# Fitting a nanobody to a thiamine-binding protein domain

The site on this target, a thiamine-binding protein domain-containing protein, poses a mixed chemical problem. Across a helix, strands and loops, methionines and valines lie beside acidic side chains and exposed backbone. A binder must cover the nonpolar groups without leaving buried polar groups unpaired. All structures and outcomes here come from computation, not experiment.

Target: MPSFRATIQITGLRPGHAPEEVMDMAVAAVGASHVVEANQLDIVAGIPRITVRFMVVASEYDAENQFARNAAVSMAHGVNMVATTGALRTFRRSAGKWLTV

Starting nanobody: QVQLAESGGGLVQAGGSLRLSCAASGRTFSLLQMGWFRQAPGKERDFVAGILWASGTTYYADSVKGRFTITRDNYKNTLYLQMDSLKPEDTAVYYCKGLEVDRSTGRHRFVWGQGTLVTVSS

Folding the sequences together gives this model.
Amino acid sequence: MPSFRATIQITGLRPGHAPEEVMDMAVAAVGASHVVEANQLDIVAGIPRITVRFMVVASEYDAENQFARNAAVSMAHGVNMVATTGALRTFRRSAGKWLTV
Amino acid sequence: QVQLAESGGGLVQAGGSLRLSCAASGRTFSLLQMGWFRQAPGKERDFVAGILWASGTTYYADSVKGRFTITRDNYKNTLYLQMDSLKPEDTAVYYCKGLEVDRSTGRHRFVWGQGTLVTVSS
């Protein structure tokens, strides 16, 4: 089963929402359709970034990548309900490396 | 809210089989997915197999695909891992993991069991 990461920058919290809701929305959005392997929050170049690692059901290579990009978009949509966001990226685990897809 | 309890670990010869169970209790209707992870001595905890609770869709690490089978019993809220063709490198503590999500708030929680030791001897 191929493994992917979706990352999203967090640029602000919308009024009336707690910081912990941001990860909750991200994990819930991906976890509705994909097994979530891990999640983390880090600071990259001074900007908070959420990462969710998940699996996609094996099929064709290009279809798998598209399912992962769709999952990342779903994650961004969920997060944007409680926060403002920056860059959204999707990576595929391949031969020990993370490749942008 | 959800509690997980593993059982079925033990000592087995290489080529043998074991079946692990993970009983979920508490607010089990909030479970979104469950899975098995393992940790060998001196190593990080690795994904083994997982299942989406509603659809039954299964996921396997490449190292166990074809040898391990994850199944569930929705009425008993129990997750199973059938481990066949066991190898010494499968020796690890096996952990059951759940992801619960409260649909009204969107809050999530990973829940872990205490682990069950599997030792595969040559």
């Amino acid at each position: 089963m191929p493994s992917f990461r979706a990352t999203i920058q967090i640029t602000g919290l919308r009024p009336g929402h707690a910081p912990e809701e941001v990860m909750d929305m991200a994990v819930a959005a991906v976890g509705a359709s994909h097994v979530v392997e891990a999640n983390q929050l880090d600071i990259v170049a001074g900007i908070p970034r959420i990462t969710v690692r998940f699996m996609v059901v094996a099929s064709e290579y290009d279809a798998e990548n598209q399912f992962a990009r769709n999952a990342a978009v779903s994650m961004a949509h969920g997060v944007n309900m409680v926060a403002t966001t920056g860059a959204l990226r999707t990576f595929r685990r391949s031969a020990g490396k993370w490749l942008t897809v | 809210q959800v509690q997980l309890a593993e059982s079925g670990g033990g000592l087995v010869q290489a080529g043998g089989s074991l079946r692990l169970s993970c009983a979920a209790s508490g607010r089990t209707f909030s479970l979104l997915q469950m899975g098995w992870f393992r940790q060998a001595p001196g190593k990080e905890r690795d994904f083994v197999a997982g299942i989406l609770w509603a659809s039954g869709t299964t996921y396997y690490a490449d190292s166990v695909k074809g040898r391990f089978t994850i199944t569930r019993d929705n009425y008993k809220n129990t997750l199973y891992l059938q481990m066949d063709s066991l190898k010494p490198e499968d020796t690890a503590v096996y952990y059951c993991k759940g992801l619960e999500v409260d649909r009204s708030t969107g809050r999530h929680r990973f829940v872990w069991g205490q682990g069950t030791l599997v030792t595969v001897s040559s």

Numbering is sequential along each chain, not by an antibody scheme. Initially, the binder's Q33 hydrogen-bonds to the backbone of target G31, H34 and V36, and joins binder F47, L52 and Y59 around target V35. Binder H108 hydrogen-bonds to target D24 on the helix.

Round 1. The swaps are I51V/L52Y/Y59A/F110Y. In CDR2, I51 grazes target V35, L52 rests on target S33, H34 and V35, and Y59 covers target M1, V35, M55, V56 and V57. F110, in CDR3, skims target V27, V36 and N39. The set likely disfavors complex formation strongly. No reliable pose emerges; losing the broad Y59 ring is a plausible but unisolated cause.

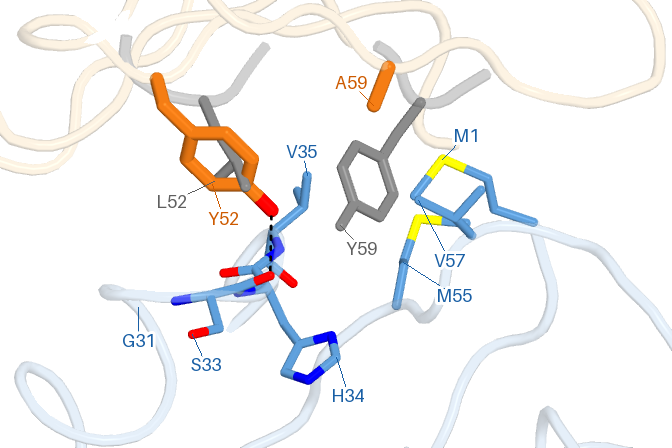
L52Y and Y59A near target M1, H34, V35 and M55, with old side chains gray, new ones orange and target residues blue. In every panel, a dashed line is a polar contact in that particular model; some don't hold up in repeat predictions, and the text doesn't count them.

Round 2. L99F/F110Y enlarges two CDR3 residues of the starting design: L99, which lies against target V27, and the lightly engaged F110. Predicted affinity falls sharply. The variant cannot be placed with confidence, so crowding at the helix is only a guess.

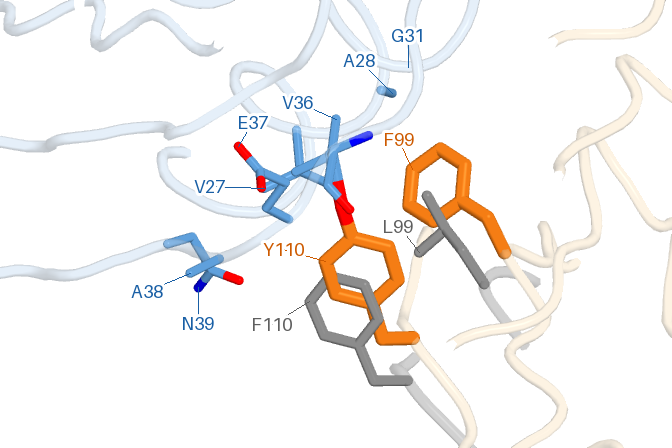
L99F and F110Y near target V27, V36 and N39.

Round 3. T58Y/R107I alters T58 in CDR2, which brushes target M1, and R107 in CDR3, which brushes target E21 and D24. Against the running best, the pair is computed to be worse. Without a dependable pose, the cause stays open.

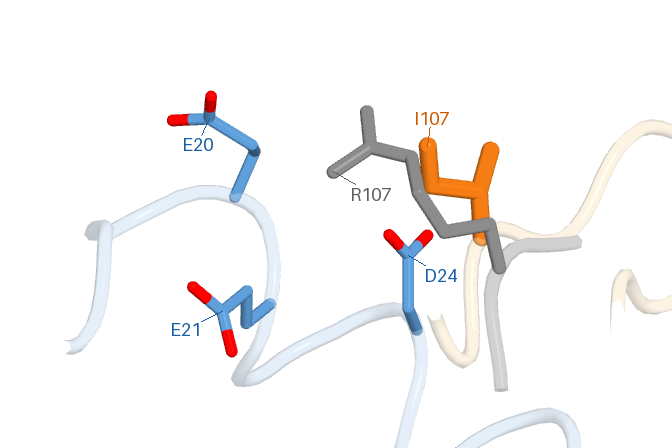
R107I near target E20, E21 and D24.

Round 4. L32I moves the branch point of a CDR1 side chain lying on target G31 and A32. The swap likely leaves complex formation about the same and is not kept. I32 touches only target G31, suggesting that the second contact matters little.

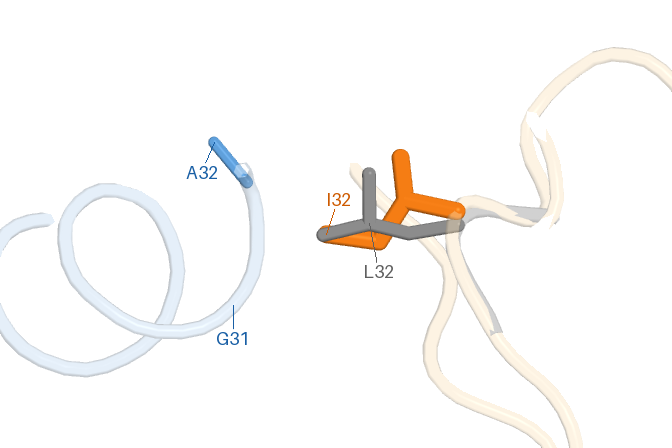
L32I beside target G31 and A32.

Round 5. R107Q removes a positive charge at the fringe of target E21 and D24. Predicted affinity is roughly maintained, and the starting design stays. Q107 still grazes target D24, so the charge appears dispensable here.

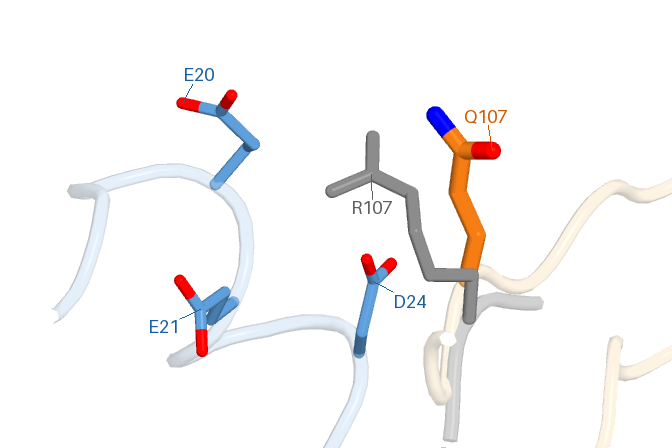
R107Q near target E20, E21 and D24.

Round 6. L52I reshapes the side chain resting on target S33, H34 and V35. It is computed to be far better than the running best and takes its place. I52 meets the same three residues, while binder Y59 gains a hydrogen bond to target H34. Branching nearer the backbone may fit the end of the helix better and help seat the tyrosine.

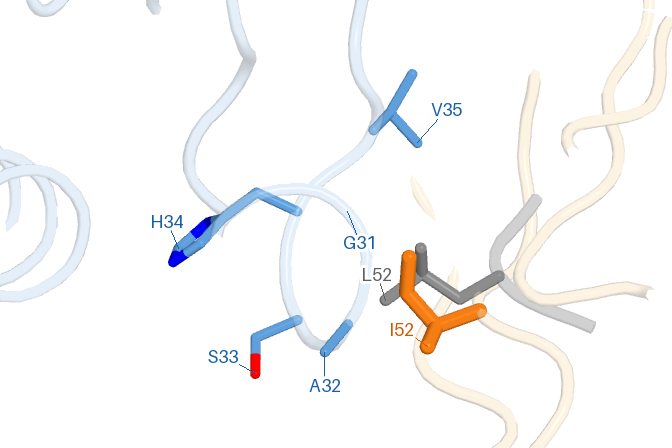
L52I beside target S33, H34 and V35.

Round 7. T58K/E100S changes T58, now grazing target M1 and V57, and E100, a CDR3 residue with no lasting target contact. The pair likely has little effect on complex formation and is dropped. K58 grazes only target V57. Binder L32 and F47 lose their respective contacts with target A32 and V35, apparently at little cost.

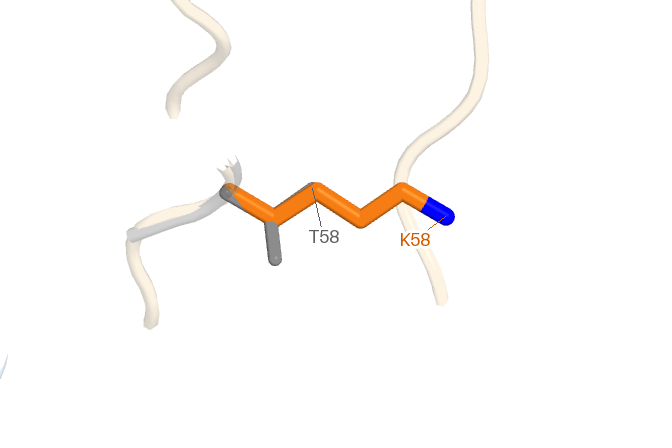
T58K, with no target residue near enough to draw.

Round 8. In T58S/Y59P/H108R/F110R, T58 is peripheral, while Y59 covers its nonpolar patch and hydrogen-bonds to target H34 and the S33 backbone. H108 lies on target M23, D24 and V27, bonding to the aspartate, and F110 rests on target V36. Predicted affinity drops steeply. No credible pose remains, perhaps because proline removes a broad contact while two arginines bring charge to partly nonpolar surfaces.

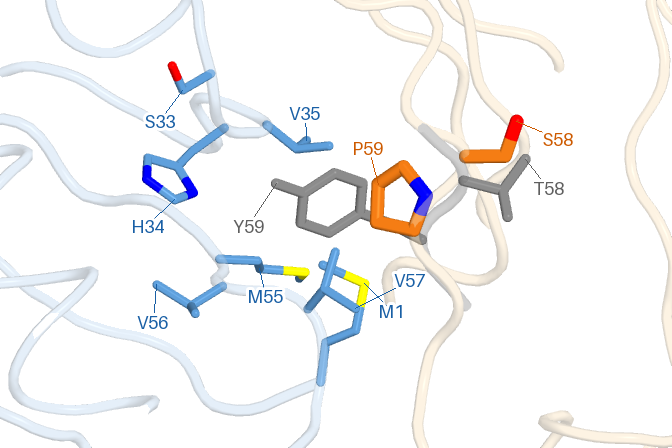
T58S and Y59P near target M1, H34, V35 and V57.

Round 9. Q33L/T58W/H108Y/F110S revisits three of those positions and replaces Q33, the CDR1 partner of the target's backbone. Relative to the running best, the prediction is far worse. The pose is uncertain. Leucine cannot supply glutamine's side-chain hydrogen bonds, although any of the four swaps could contribute.

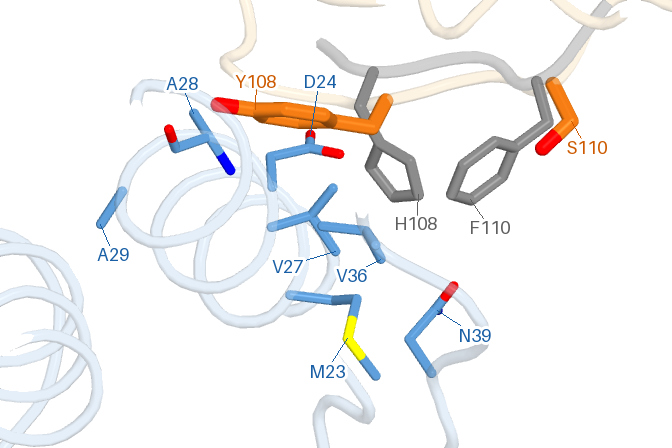
H108Y and F110S laid onto the earlier design's pose, near target M23, D24, V27 and V36.

Round 10. L99I/V101S alters two CDR3 contacts with the helix, L99 on target V27 and V101 on target A28. The pair likely disfavors complex formation by a wide margin. I99 keeps its contact, but S101 disengages. Binder H108 picks up target A28 while losing target M23 and its hydrogen bonds to D24, which suggests that these aliphatic residues help position the histidine.

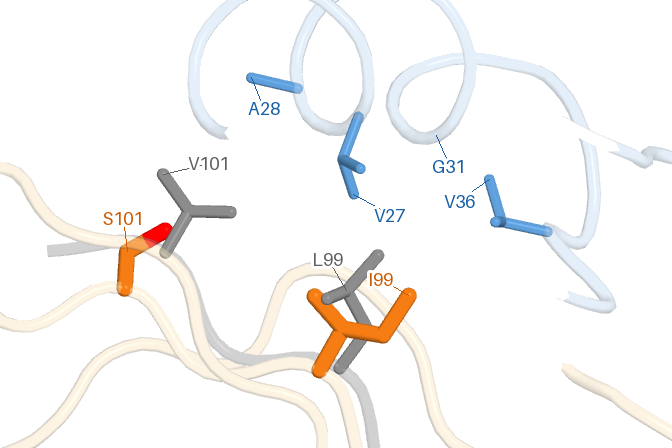
L99I and V101S near target V27, A28 and V36.

Round 11. The swaps are L32I/G106F/R107Q/R109G. L32 lies on target G31 and A32. In CDR3, G106 grazes target D24, R107 now touches target E20 and forms a salt bridge with D24, and R109 has no steady partner. Predicted affinity improves, and all four swaps enter the running best. F106 reaches target M25, I32 keeps only target G31, Q107 gives up the salt bridge, and G109 stays unengaged. Covering methionine with an aromatic ring may outweigh the lost ion pair, but no variant isolates G106F.

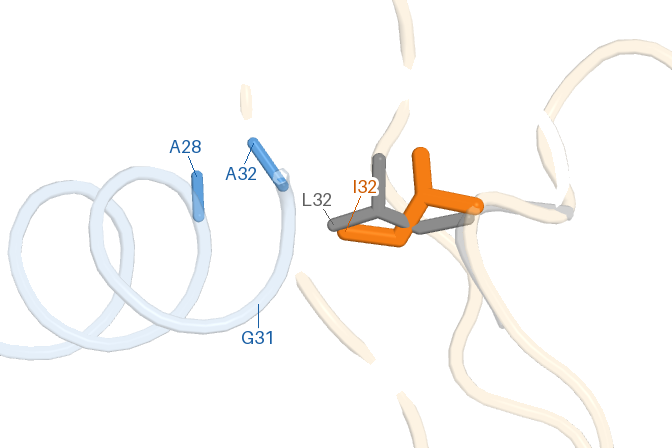
L32I near target A28, G31 and A32.

Round 12. T58K alone lengthens and charges the side chain that brushes target M1 and V57. It is computed to be about equivalent to the running best, so threonine stays. Lysine makes the same faint contacts, as befits a position at the rim.

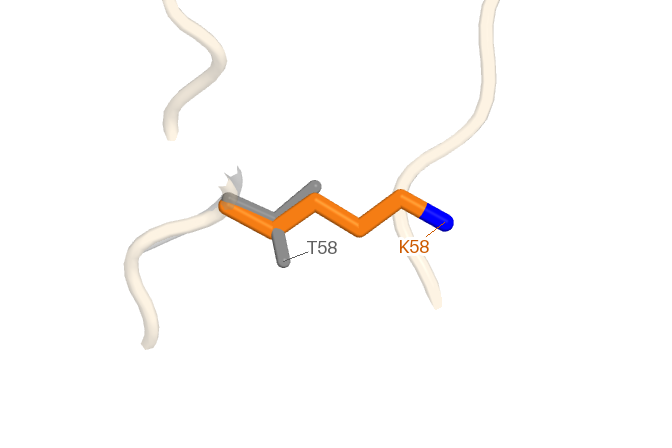
T58K, with no target residue within drawing range.

Round 13. I32H/Y59R replaces I32, on target G31, and Y59, which spans the patch around target V35 and M55 and bonds to the target's S33 backbone. Complex formation is likely much less favorable. No trustworthy pose results; a charged arginine probably suits methionine and valine poorly, though H32 may share the blame.

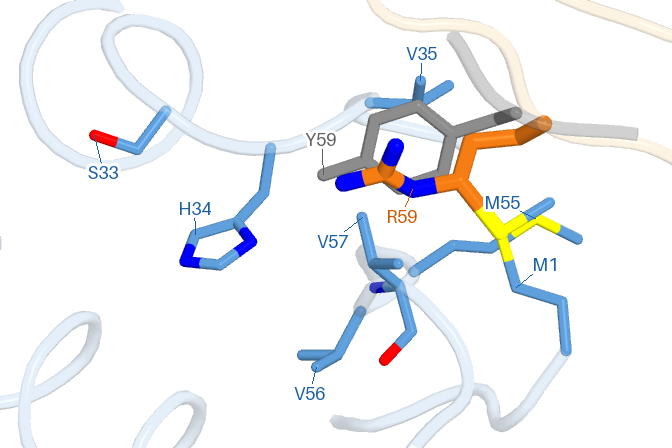
Y59R near target M1, S33, V35 and M55.

Round 14. I32V/T57I/T58M/Y59L changes the same two positions, plus two CDR2 threonines that skim target V57. Predicted affinity worsens greatly. V32 only grazes target G31, and I57 and M58 remain marginal. L59 keeps all five packing partners but lacks the bond to target S33, while binder K97 gains bonds to the backbone of target V36 and E37. Nonpolar contact alone may be insufficient at position 59, although the other swaps cloud that inference.

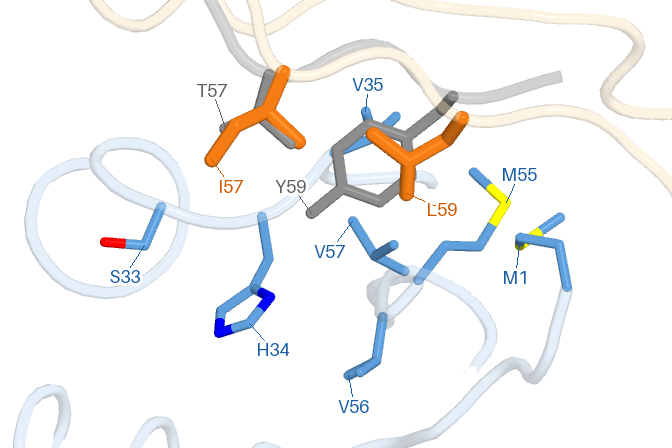
T57I and Y59L near target S33, V35, M55 and V57.

Round 15. F29S/E100S puts serine at a CDR1 and a CDR3 position, neither in steady contact with the target. The variant is computed to be better and becomes the running best. Neither serine engages the target, so contacts do not explain the gain. Rounds 7 and 12 hint that E100S is neutral, but F29S is not tested alone.

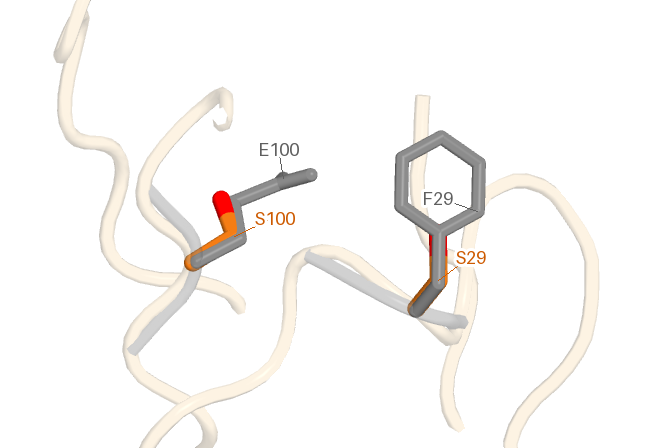
F29S and E100S, with no target residue close enough to show.

Round 16. Y59W/F106L enlarges the ring on the patch around target V35 and removes the ring on target M25. The pair likely disfavors complex formation heavily. L106 still meets target M25; W59 keeps the patch and adds target H34, but loses the bond to the S33 backbone. The tyrosine hydroxyl may matter more than extra surface, though F106L could also contribute.

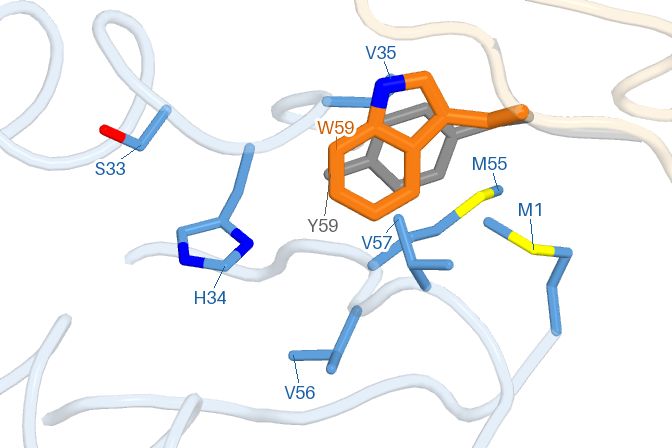
Y59W near target S33, H34, V35 and M55.

Round 17. G50D/V101F adds bulk at G50 in CDR2, which grazes target V35, and at V101, which sits on target A28. Predicted affinity declines sharply. D50 presses on target V35, and F101 lies on target D24 instead. Binder F47 gains target M1 and V35, and binder F110 gains target A38, but I52 loses target S33 and H34, and Y59 loses target M55. A carboxylate against valine, an oversized ring, or both may displace the binder.

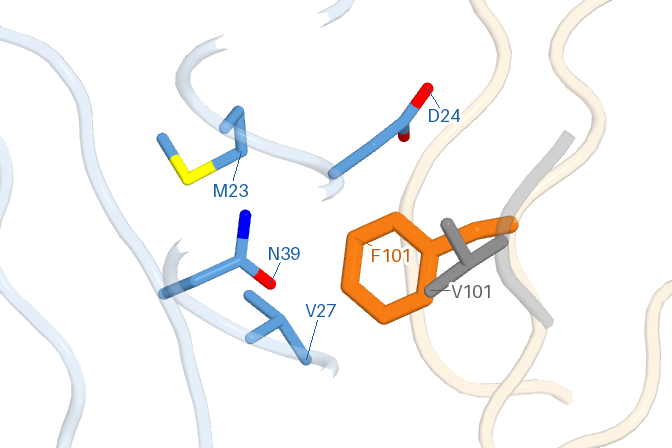
V101F near target M23, D24, V27 and N39, with the old binder laid onto the new pose.

Round 18. I52L/Y59R/F106Y/Q107E changes two CDR2 residues on target V35, along with F106 on target M25 and Q107 near target D24. Compared with the running best, the computed result is far worse. Y106 and E107 keep their predecessors' contacts, but L52 retains only target S33, and R59 only target M1 and V57. Binder F47 gains target V35, yet the thinner CDR2 packing plausibly dominates.

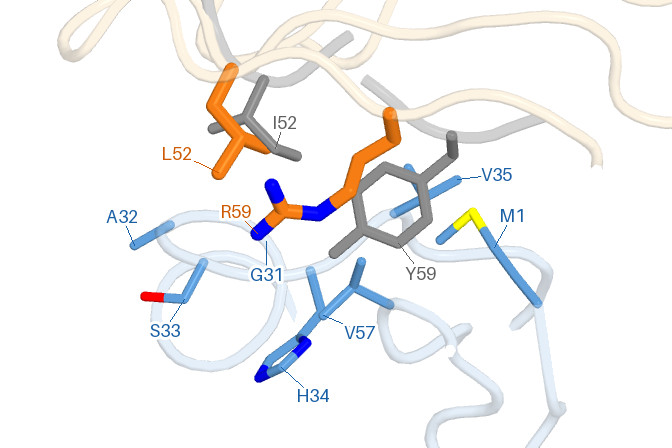
I52L and Y59R near target M1, S33, V35 and V57.

The best design overall comes from round 15. It carries F29S/L32I/L52I/E100S/G106F/R107Q/R109G, has a confidently modelled interface, and is predicted to bind far better than the start.

Final nanobody: QVQLAESGGGLVQAGGSLRLSCAASGRTSSLIQMGWFRQAPGKERDFVAGIIWASGTTYYADSVKGRFTITRDNYKNTLYLQMDSLKPEDTAVYYCKGLSVDRSTFQHGFVWGQGTLVTVSS

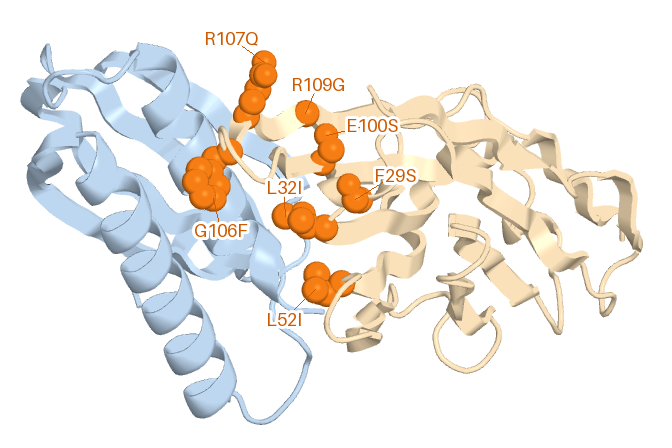
The final complex, with the target pale blue, the binder pale orange and side chains that differ from the start as orange spheres.

The predictions favor a binder that surrounds target V35 with snug packing while pairing the nearby backbone. That means glutamine at binder position 33, tyrosine at 59 for both ring and hydroxyl, and isoleucine at 52, the only gain traced to a single swap. Framework F47 adds cover for target M55. Along the helix, the favored CDR3 places aliphatic L99 and V101 on target V27 and A28, aromatic F106 on target M25, and H108 where it can hydrogen-bond to target D24, with F110 on target V36 nearby.

Binder position 32 accepts leucine or isoleucine, 58 threonine or lysine, and 107 arginine or glutamine. The predictions argue against charge facing target V35 and against replacing binder Q33, Y59, L99, V101, H108 or F110, although each of these cautions rests on swaps made in combination.